The binder covers a patch of a bacterial DUF1330 domain-containing protein where a helical face meets neighboring strands and loops. Small hydrophobic side chains lie there among acidic and basic ones. The binder is an antibody Fv, and its heavy-chain and light-chain residues are numbered sequentially along each chain, not by an antibody numbering scheme. Residues given without a chain belong to the target. All structures and outcomes here come from computation, with no assay behind them.

Target sequence: MKGYWIAQSDVKDEAGHALYVKAAVEYLKRQGAKTLVVYRGRYEVVEGAPRSRQLVQEFPDYETALAAYHSEEYREIRKLRADTADVDLVIVEGVAPLL

Starting Fv: VH: EVQLVESGGGLIQPGGSLRLSCVVSGFTSTGIEMSWIRQAPGKGLEWVSVIDWRGPTAYADSVKGRFTISRDSSQNTLYLQMNSLRAEDTAVYYCARIDGYDFAWGQGTLVTVSS VL: DIQMTQSPSPLSASVGDRVTITCQASQDIFGFLNWYQQKPGKAPKLLIHDANKLEAGVPSRFSGSGSGTDFTFTISSLQPEDIATYYCQQYFFFIMTFGGGTKVEIK

Here is the predicted structure of the unmutated complex.
Amino acid sequence: MKGYWIAQSDVKDEAGHALYVKAAVEYLKRQGAKTLVVYRGRYEVVEGAPRSRQLVQEFPDYETALAAYHSEEYREIRKLRADTADVDLVIVEGVAPLL
Amino acid sequence: EVQLVESGGGLIQPGGSLRLSCVVSGFTSTGIEMSWIRQAPGKGLEWVSVIDWRGPTAYADSVKGRFTISRDSSQNTLYLQMNSLRAEDTAVYYCARIDGYDFAWGQGTLVTVSS
Amino acid sequence: DIQMTQSPSPLSASVGDRVTITCQASQDIFGFLNWYQQKPGKAPKLLIHDANKLEAGVPSRFSGSGSGTDFTFTISSLQPEDIATYYCQQYFFFIMTFGGGTKVEIK
Repeated sequence: MKGYWIAQSDVKDEAGHALYVKAAVEYLKRQGAKTLVVYRGRYEVVEGAPRSRQLVQEFPDYETALAAYHSEEYREIRKLRADTADVDLVIVEGVAPLL
Repeated sequence: EVQLVESGGGLIQPGGSLRLSCVVSGFTSTGIEMSWIRQAPGKGLEWVSVIDWRGPTAYADSVKGRFTISRDSSQNTLYLQMNSLRAEDTAVYYCARIDGYDFAWGQGTLVTVSS
Repeated sequence: DIQMTQSPSPLSASVGDRVTITCQASQDIFGFLNWYQQKPGKAPKLLIHDANKLEAGVPSRFSGSGSGTDFTFTISSLQPEDIATYYCQQYFFFIMTFGGGTKVEIK
């Protein structure tokens, strides 16, 4: 079963946040993540008041997704977004693949 | 379907001010980001400024503090207020929507900054 | 800011040649890259959006490919009317950037 980072964010400092995006994309690639949904993807708000940016990263499994967040390296990268964006991030396990 | 028409260009002396307008039609409300892009004579394309419908703006370093991007409450007109103009601001200025939903450009308006 | 590096610049080719222009981003922009054609005295014309999606009315000899940081624009058989300057442009980040342009000439 796959693991997922599902995030929504509102960016307050675009130039500063670009530094986070660069570091995070490079790091998550090394952790085996596959980007399924990213900032410029088209979307429509159909209910509620979601944040303006949607992100979905897929990992080989839930444990890998969780370890990627809790690593020392990500903790340093996360500092780059501390003051540049408001982020809701959840790490979830997917269901078994359909055949 | 989206149409963009720029106006307000002209000849101005260094240190002067000018306000560009861009009238937009055929507009969808989702994901609207509007930009000003310029091209100096014989040079490449240079992004100048962007405004997101949801609030944020950004500026190229070369114009920061001198130019202000804005739009009216109906969102059918985009503005670029250009203050403290310099000779290097001489260019054709385009308005554009480049946000993944539309990829529309105007025909441009010429700004000449000359003594 | 993201740098967009276009090559070659300039480019000379014969009518009927396959022309290839490359664009490299200084960081991952996924597939959010456009290709423009600009003729002297005219506004830029979008040919390809999102790396490989051809705009309506654009001849099929134009194509694009790539993702991440490396992108390719191809004219399969150069025609006389294809003499122009070509620009790549990333729009993944809020602060957008253009490549330096590639002037295509008939030799």

Each design is compared with the template, the best design up to that point. The starting Fv is the first template.

The first design, heavy-chain R54D, reverses the charge of a CDR-H2 arginine that hydrogen-bonds to Y43 and rests against S52. With this mutation, the binder is predicted to grip the target worse. The aspartate loses both contacts and only grazes V11. It is probably too short to reach the old partners, and its charge may be unwelcome near D10.

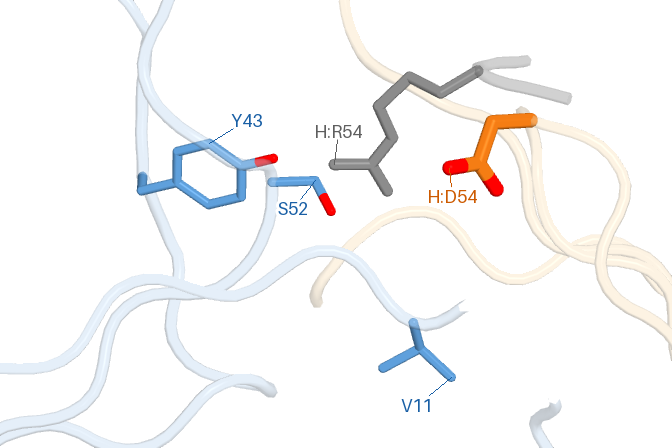
Heavy-chain R54D near V11, Y43 and S52, with the old side chain in gray, the new one in orange and the target's residues in blue. The close-ups each come from a single predicted structure, whose polar contacts are dashed; the text follows the consensus of the predictions, so the two can differ.

Light-chain Y91D replaces a CDR-L3 tyrosine that lies against R40 and hydrogen-bonds to it through the backbone. This variant is expected to bind more weakly than the template. The aspartate keeps the backbone bond and forms a salt bridge with R40, but light-chain F92 and F93 lose their own backbone bonds to that arginine. The charge pair apparently cannot make up for a ring that supports R40 and the surrounding loop.

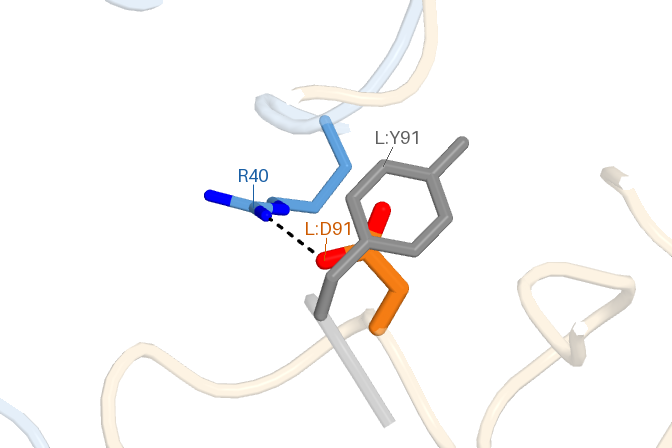
Light-chain Y91D beside target R40.

Light-chain F92W enlarges a ring that sits against V21, V38 and Y39, at a position whose backbone bonds to R40. The predicted outcome is a loss of affinity. Tryptophan touches the same hydrophobic group, but its backbone bond moves to Y39, and light-chain D28 loses contact with V25. The larger ring may fit only by displacing the loops around it.

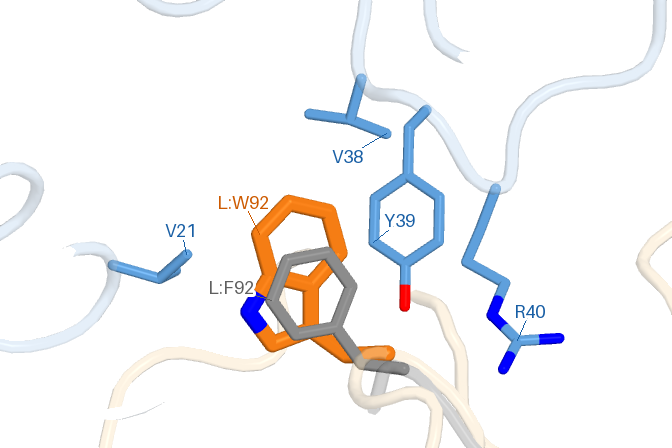
Light-chain F92W among V21, V38, Y39 and R40.

In CDR-L1, light-chain Q27R changes a glutamine that leans on K22. When it is modeled, the complex is destabilized. The arginine makes only marginal contact with K22 and E26. A likely reason is that a positive side chain is a poor neighbor for the lysine and finds no salt bridge to the glutamate in return.

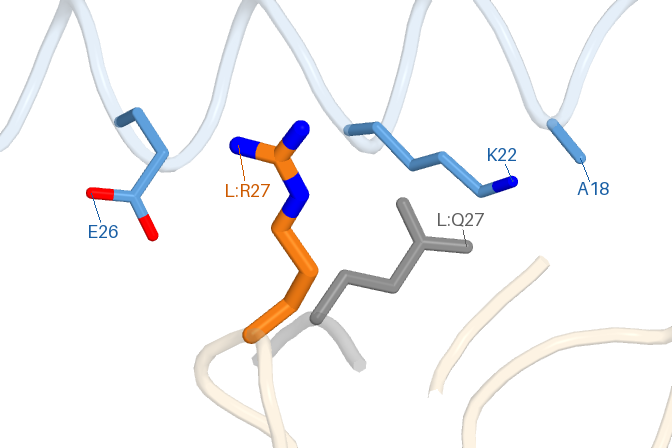
Light-chain Q27R with A18, K22 and E26.

Heavy-chain R54K returns to the arginine that contacts Y43 and S52, this time keeping the charge. The binder is predicted to match the template, which stays as it is. Lysine remains against S52, forms a salt bridge with D10 and hydrogen-bonds to the P50 backbone, while heavy-chain W53 takes over the bond to Y43. Set beside the aspartate result, this suggests that a long, positive side chain suits the position.

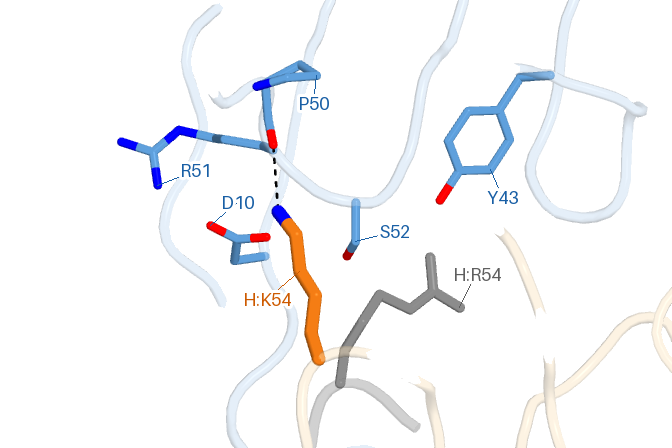
Heavy-chain R54K with D10, Y43, P50, R51 and S52.

Light-chain F94R replaces a CDR-L3 phenylalanine that rests on E14. With it, the binder is computed to grip the target better, and the design becomes the template. The arginine stays against E14 and adds a salt bridge, although it comes close to the like charge of R53. Light-chain I95 also settles against E14 and A15. The benefit could come from the new charge pair or from removing a bulky ring so that the loop seats better, and this design alone cannot separate the two.

Heavy-chain E33 loses its hydrogen bond to Y39 here, as it does in each of the weaker designs above, so that loss by itself does not account for their results.

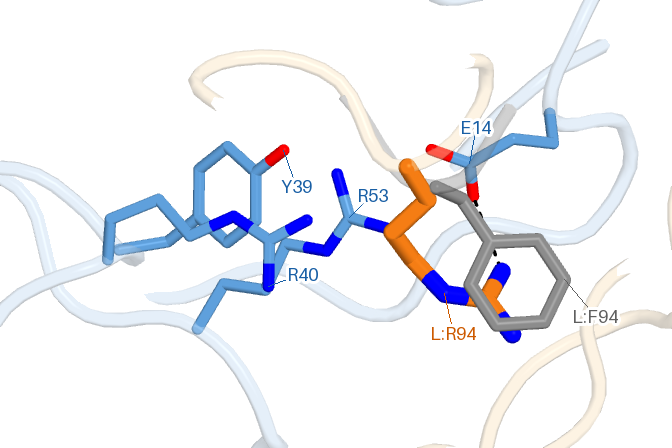
Light-chain F94R with E14, Y39, R40 and R53.

Next door, light-chain F93L changes a phenylalanine that touches A18 and V21 and makes a backbone bond to R40. The variant is expected to bind more strongly, so the template now carries light-chain F93L/F94R. Leucine only brushes A18, V21 and R40, and the contacts do not explain the gain. Possibly the smaller side chain eases crowding against the helix.

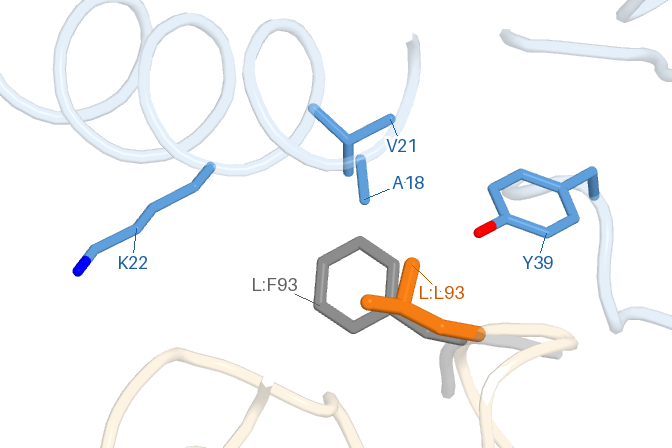
Light-chain F93L with A18, V21, K22 and Y39.

Light-chain R94I removes the arginine that lies against E14, pairs with its charge and approaches R53. The prediction is no change in affinity, and the template keeps the arginine. Isoleucine still touches E14 and makes a backbone bond to Y39. The salt bridge is gone, but so is the possible repulsion from R53, and the two may roughly cancel.

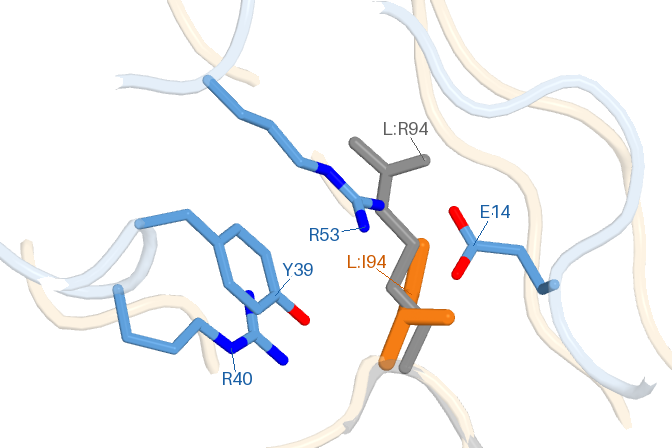
Light-chain R94I with E14, Y39, R40 and R53.

Light-chain R94L puts another aliphatic residue in place of the same E14-bound arginine. In the model, the stability of the complex is essentially unaffected, and the template is unchanged. Leucine simply rests on E14, with neither the salt bridge nor the bond to Y39. Since arginine, isoleucine and leucine perform alike, the earlier gain may owe more to losing the phenylalanine ring than to adding a charge.

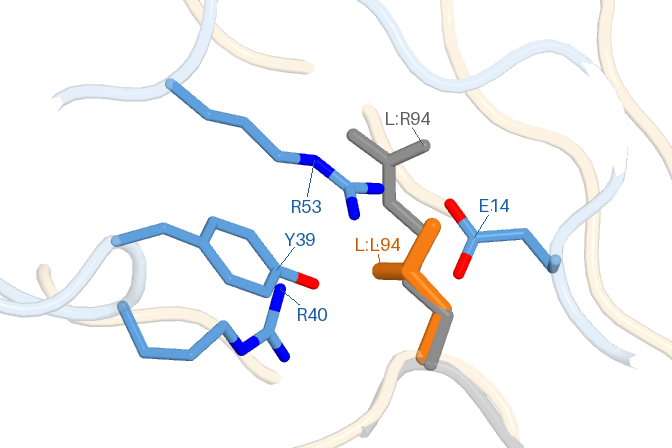
Light-chain R94L with E14, Y39, R40 and R53.

Light-chain F30L shrinks a CDR-L1 ring that spans V25, T35 and V38. This binder is predicted to underperform the template. Leucine reaches only T35, and light-chain F92 loses both its contact with V38 and its backbone bond to R40. The phenylalanine appears to fill the space between helix and strand, and may steady the neighboring CDR-L3 as well.

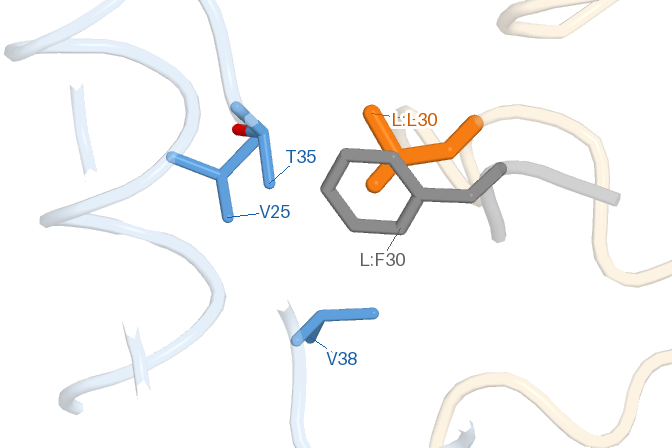
Light-chain F30L facing V25, T35 and V38.

Light-chain F30S replaces that same ring on V25, T35 and V38 with a small polar residue. With serine, the binder is predicted to grip the target far worse. The position has no lasting target contact, and light-chain F92 again loses its backbone bond to R40. The larger penalty is consistent with leaving more of this hydrophobic patch uncovered.

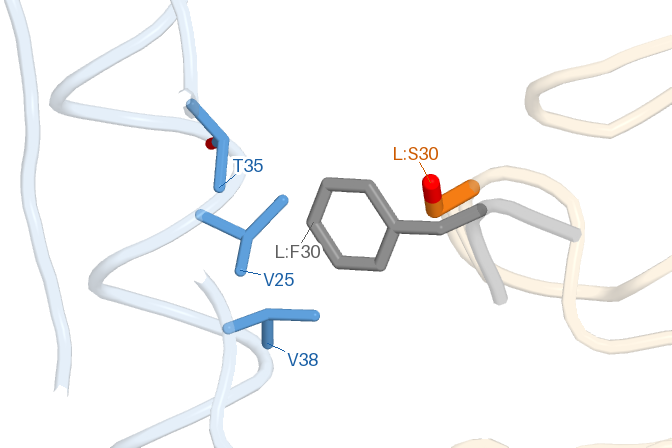
Light-chain F30S facing V25, T35 and V38.

Heavy-chain P56V changes a CDR-H2 proline that only skims V11. The variant is expected to bind more weakly than the template. Valine touches V11 just as lightly. Elsewhere, heavy-chain W53 and R54 gain polar contacts with Y43 and D10, respectively, while heavy-chain Y101 loses its bond to the Y43 backbone. These exchanges give no clear explanation, though proline's rigid backbone may help shape the loop.

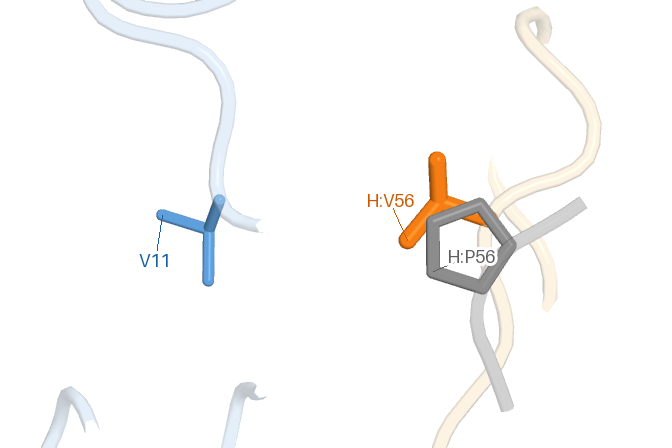
Heavy-chain P56V near target V11.

In CDR-H3, heavy-chain Y101K replaces a tyrosine that lies along R42 and hydrogen-bonds to the Y43 backbone. The computed affinity is about the same, so the template stays. Lysine holds no stable contact with the target, while light-chain F32 gains one with G41. The tyrosine seems to contribute little on balance, despite its visible interactions.

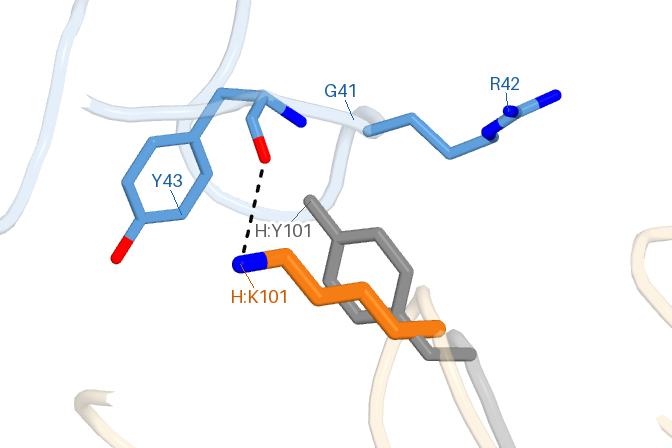
Heavy-chain Y101K with G41, R42 and Y43.

Light-chain F30Y adds a hydroxyl to the ring that covers V25, T35 and V38. When this is modeled, the complex is destabilized. Tyrosine touches T35 and hydrogen-bonds to it, but leaves both valines. Accommodating the hydroxyl probably moves the ring off its hydrophobic seat. All the substitutions tried here lose the valines, which points to those contacts as the important ones.

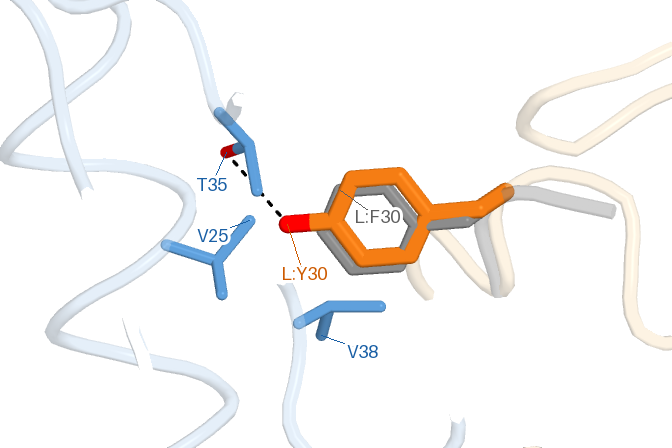
Light-chain F30Y facing V25, T35 and V38.

Light-chain D28N neutralizes a CDR-L1 aspartate that touches K29 and forms a salt bridge with it. The binder is predicted to fall short of the template. Asparagine rests against V25 instead, and heavy-chain Y101 loses its bond to the Y43 backbone. Because the old and new side chains are nearly the same size, the missing charge pair is the likeliest cause.

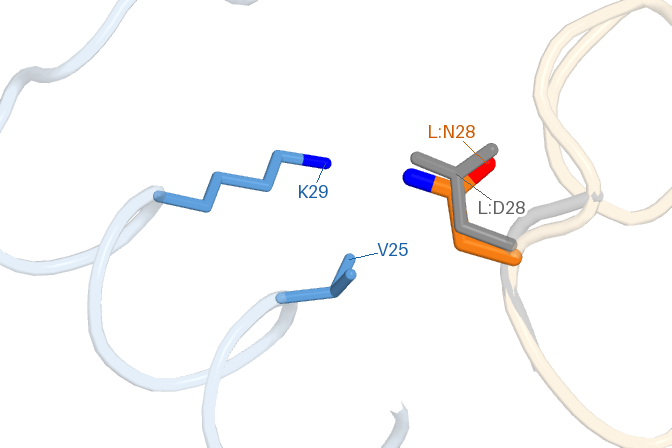
Light-chain D28N with V25 and K29.

Light-chain Y91F removes the hydroxyl from the tyrosine that lies against R40 and bonds to it through the backbone. With this mutation, the modeled grip on the target is about the same, and the template keeps the tyrosine. Phenylalanine preserves both interactions with R40. Together with the aspartate result, this suggests that the ring matters and the hydroxyl is dispensable.

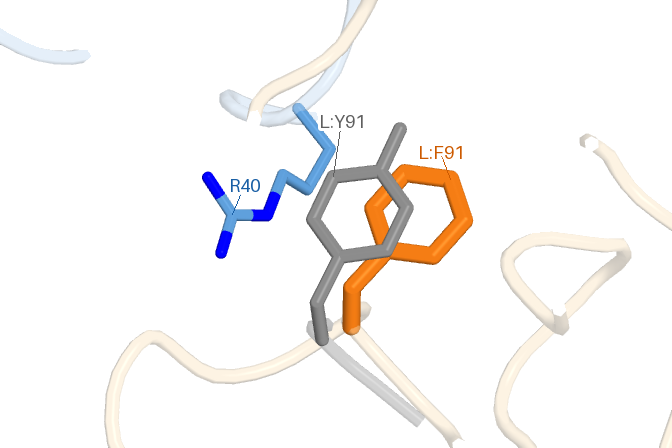
Light-chain Y91F beside target R40.

Heavy-chain Y101N puts a small amide in place of the tyrosine that contacts R42 and the Y43 backbone. This variant is expected to bind more strongly, and it becomes the template. Asparagine gives up R42 but keeps the hydrogen bond to the Y43 backbone, and light-chain R94 gains one to S52. Making that backbone bond with less bulk may allow a better fit. Lysine also sheds the ring but loses the bond, which could be why it only breaks even.

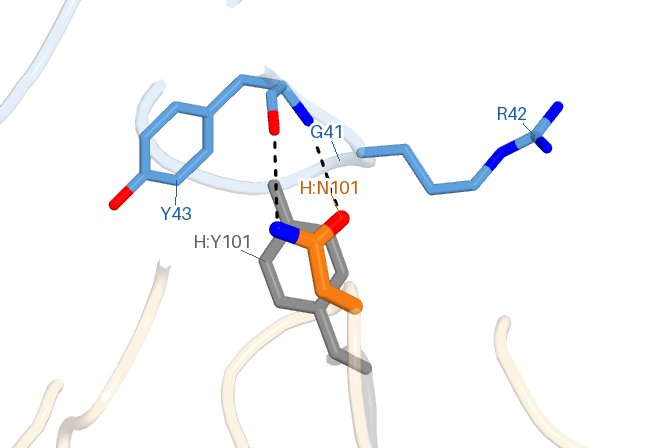
Heavy-chain Y101N with G41, R42 and Y43.

Heavy-chain A58Y enlarges a CDR-H2 alanine that touches E14. The predicted outcome is a loss of affinity. Tyrosine keeps the E14 contact and hydrogen-bonds to the V11 backbone, and light-chain R94 adds a backbone bond to E14. The added contacts do not explain the loss, but a large ring may crowd the area where both chains meet E14.

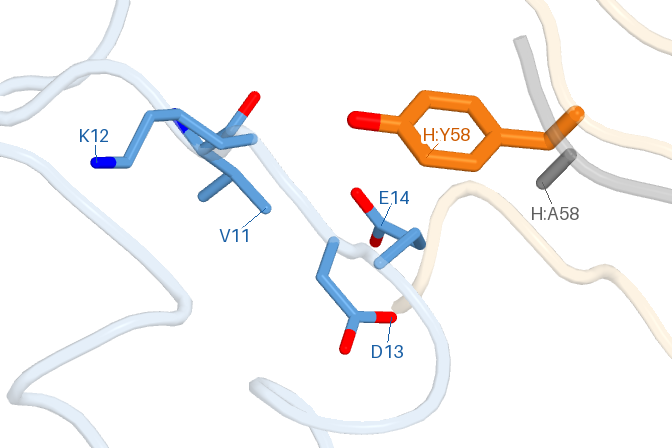
Heavy-chain A58Y with V11, K12, D13 and E14.

The best design overall combines heavy-chain Y101N with light-chain F93L/F94R. It is predicted to bind far better than the starting Fv, and its interface is modeled with confidence.

Final Fv: VH: EVQLVESGGGLIQPGGSLRLSCVVSGFTSTGIEMSWIRQAPGKGLEWVSVIDWRGPTAYADSVKGRFTISRDSSQNTLYLQMNSLRAEDTAVYYCARIDGNDFAWGQGTLVTVSS VL: DIQMTQSPSPLSASVGDRVTITCQASQDIFGFLNWYQQKPGKAPKLLIHDANKLEAGVPSRFSGSGSGTDFTFTISSLQPEDIATYYCQQYFLRIMTFGGGTKVEIK

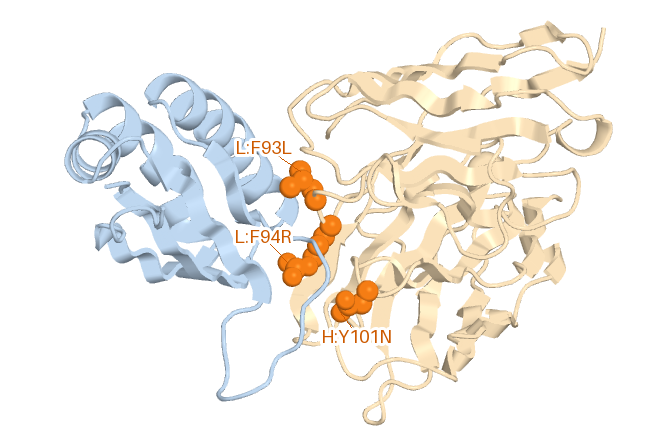
The whole final complex, with the target in pale blue, the binder in pale orange and the side chains that differ from the start as orange spheres.

For this target, the predictions favor a hydrophobic center supplied by the light chain. Light-chain F30 covers V25, T35 and V38, and light-chain F92 covers V21, V38 and Y39. Phenylalanine is preferred over every alternative tried at either position. R40 is best met by an aromatic ring at light-chain 91, either tyrosine or phenylalanine. In the final model it also lies against light-chain F32 and forms a salt bridge with heavy-chain E33, though neither position is varied here.

Around that center, the predictions favor an acidic light-chain 28 opposite K29, a long basic heavy-chain 54 near D10 and S52, and a small polar heavy-chain 101 that can bond to the Y43 backbone. Leucine is preferred to phenylalanine at light-chain 93, and arginine, isoleucine or leucine serves against E14 at light-chain 94.

The predictions argue against arginine at light-chain 27 beside K22, aspartate at heavy-chain 54, valine in place of heavy-chain P56, and a large ring at heavy-chain 58. They also argue against giving up the fit of the central rings for a new hydrogen bond or salt bridge.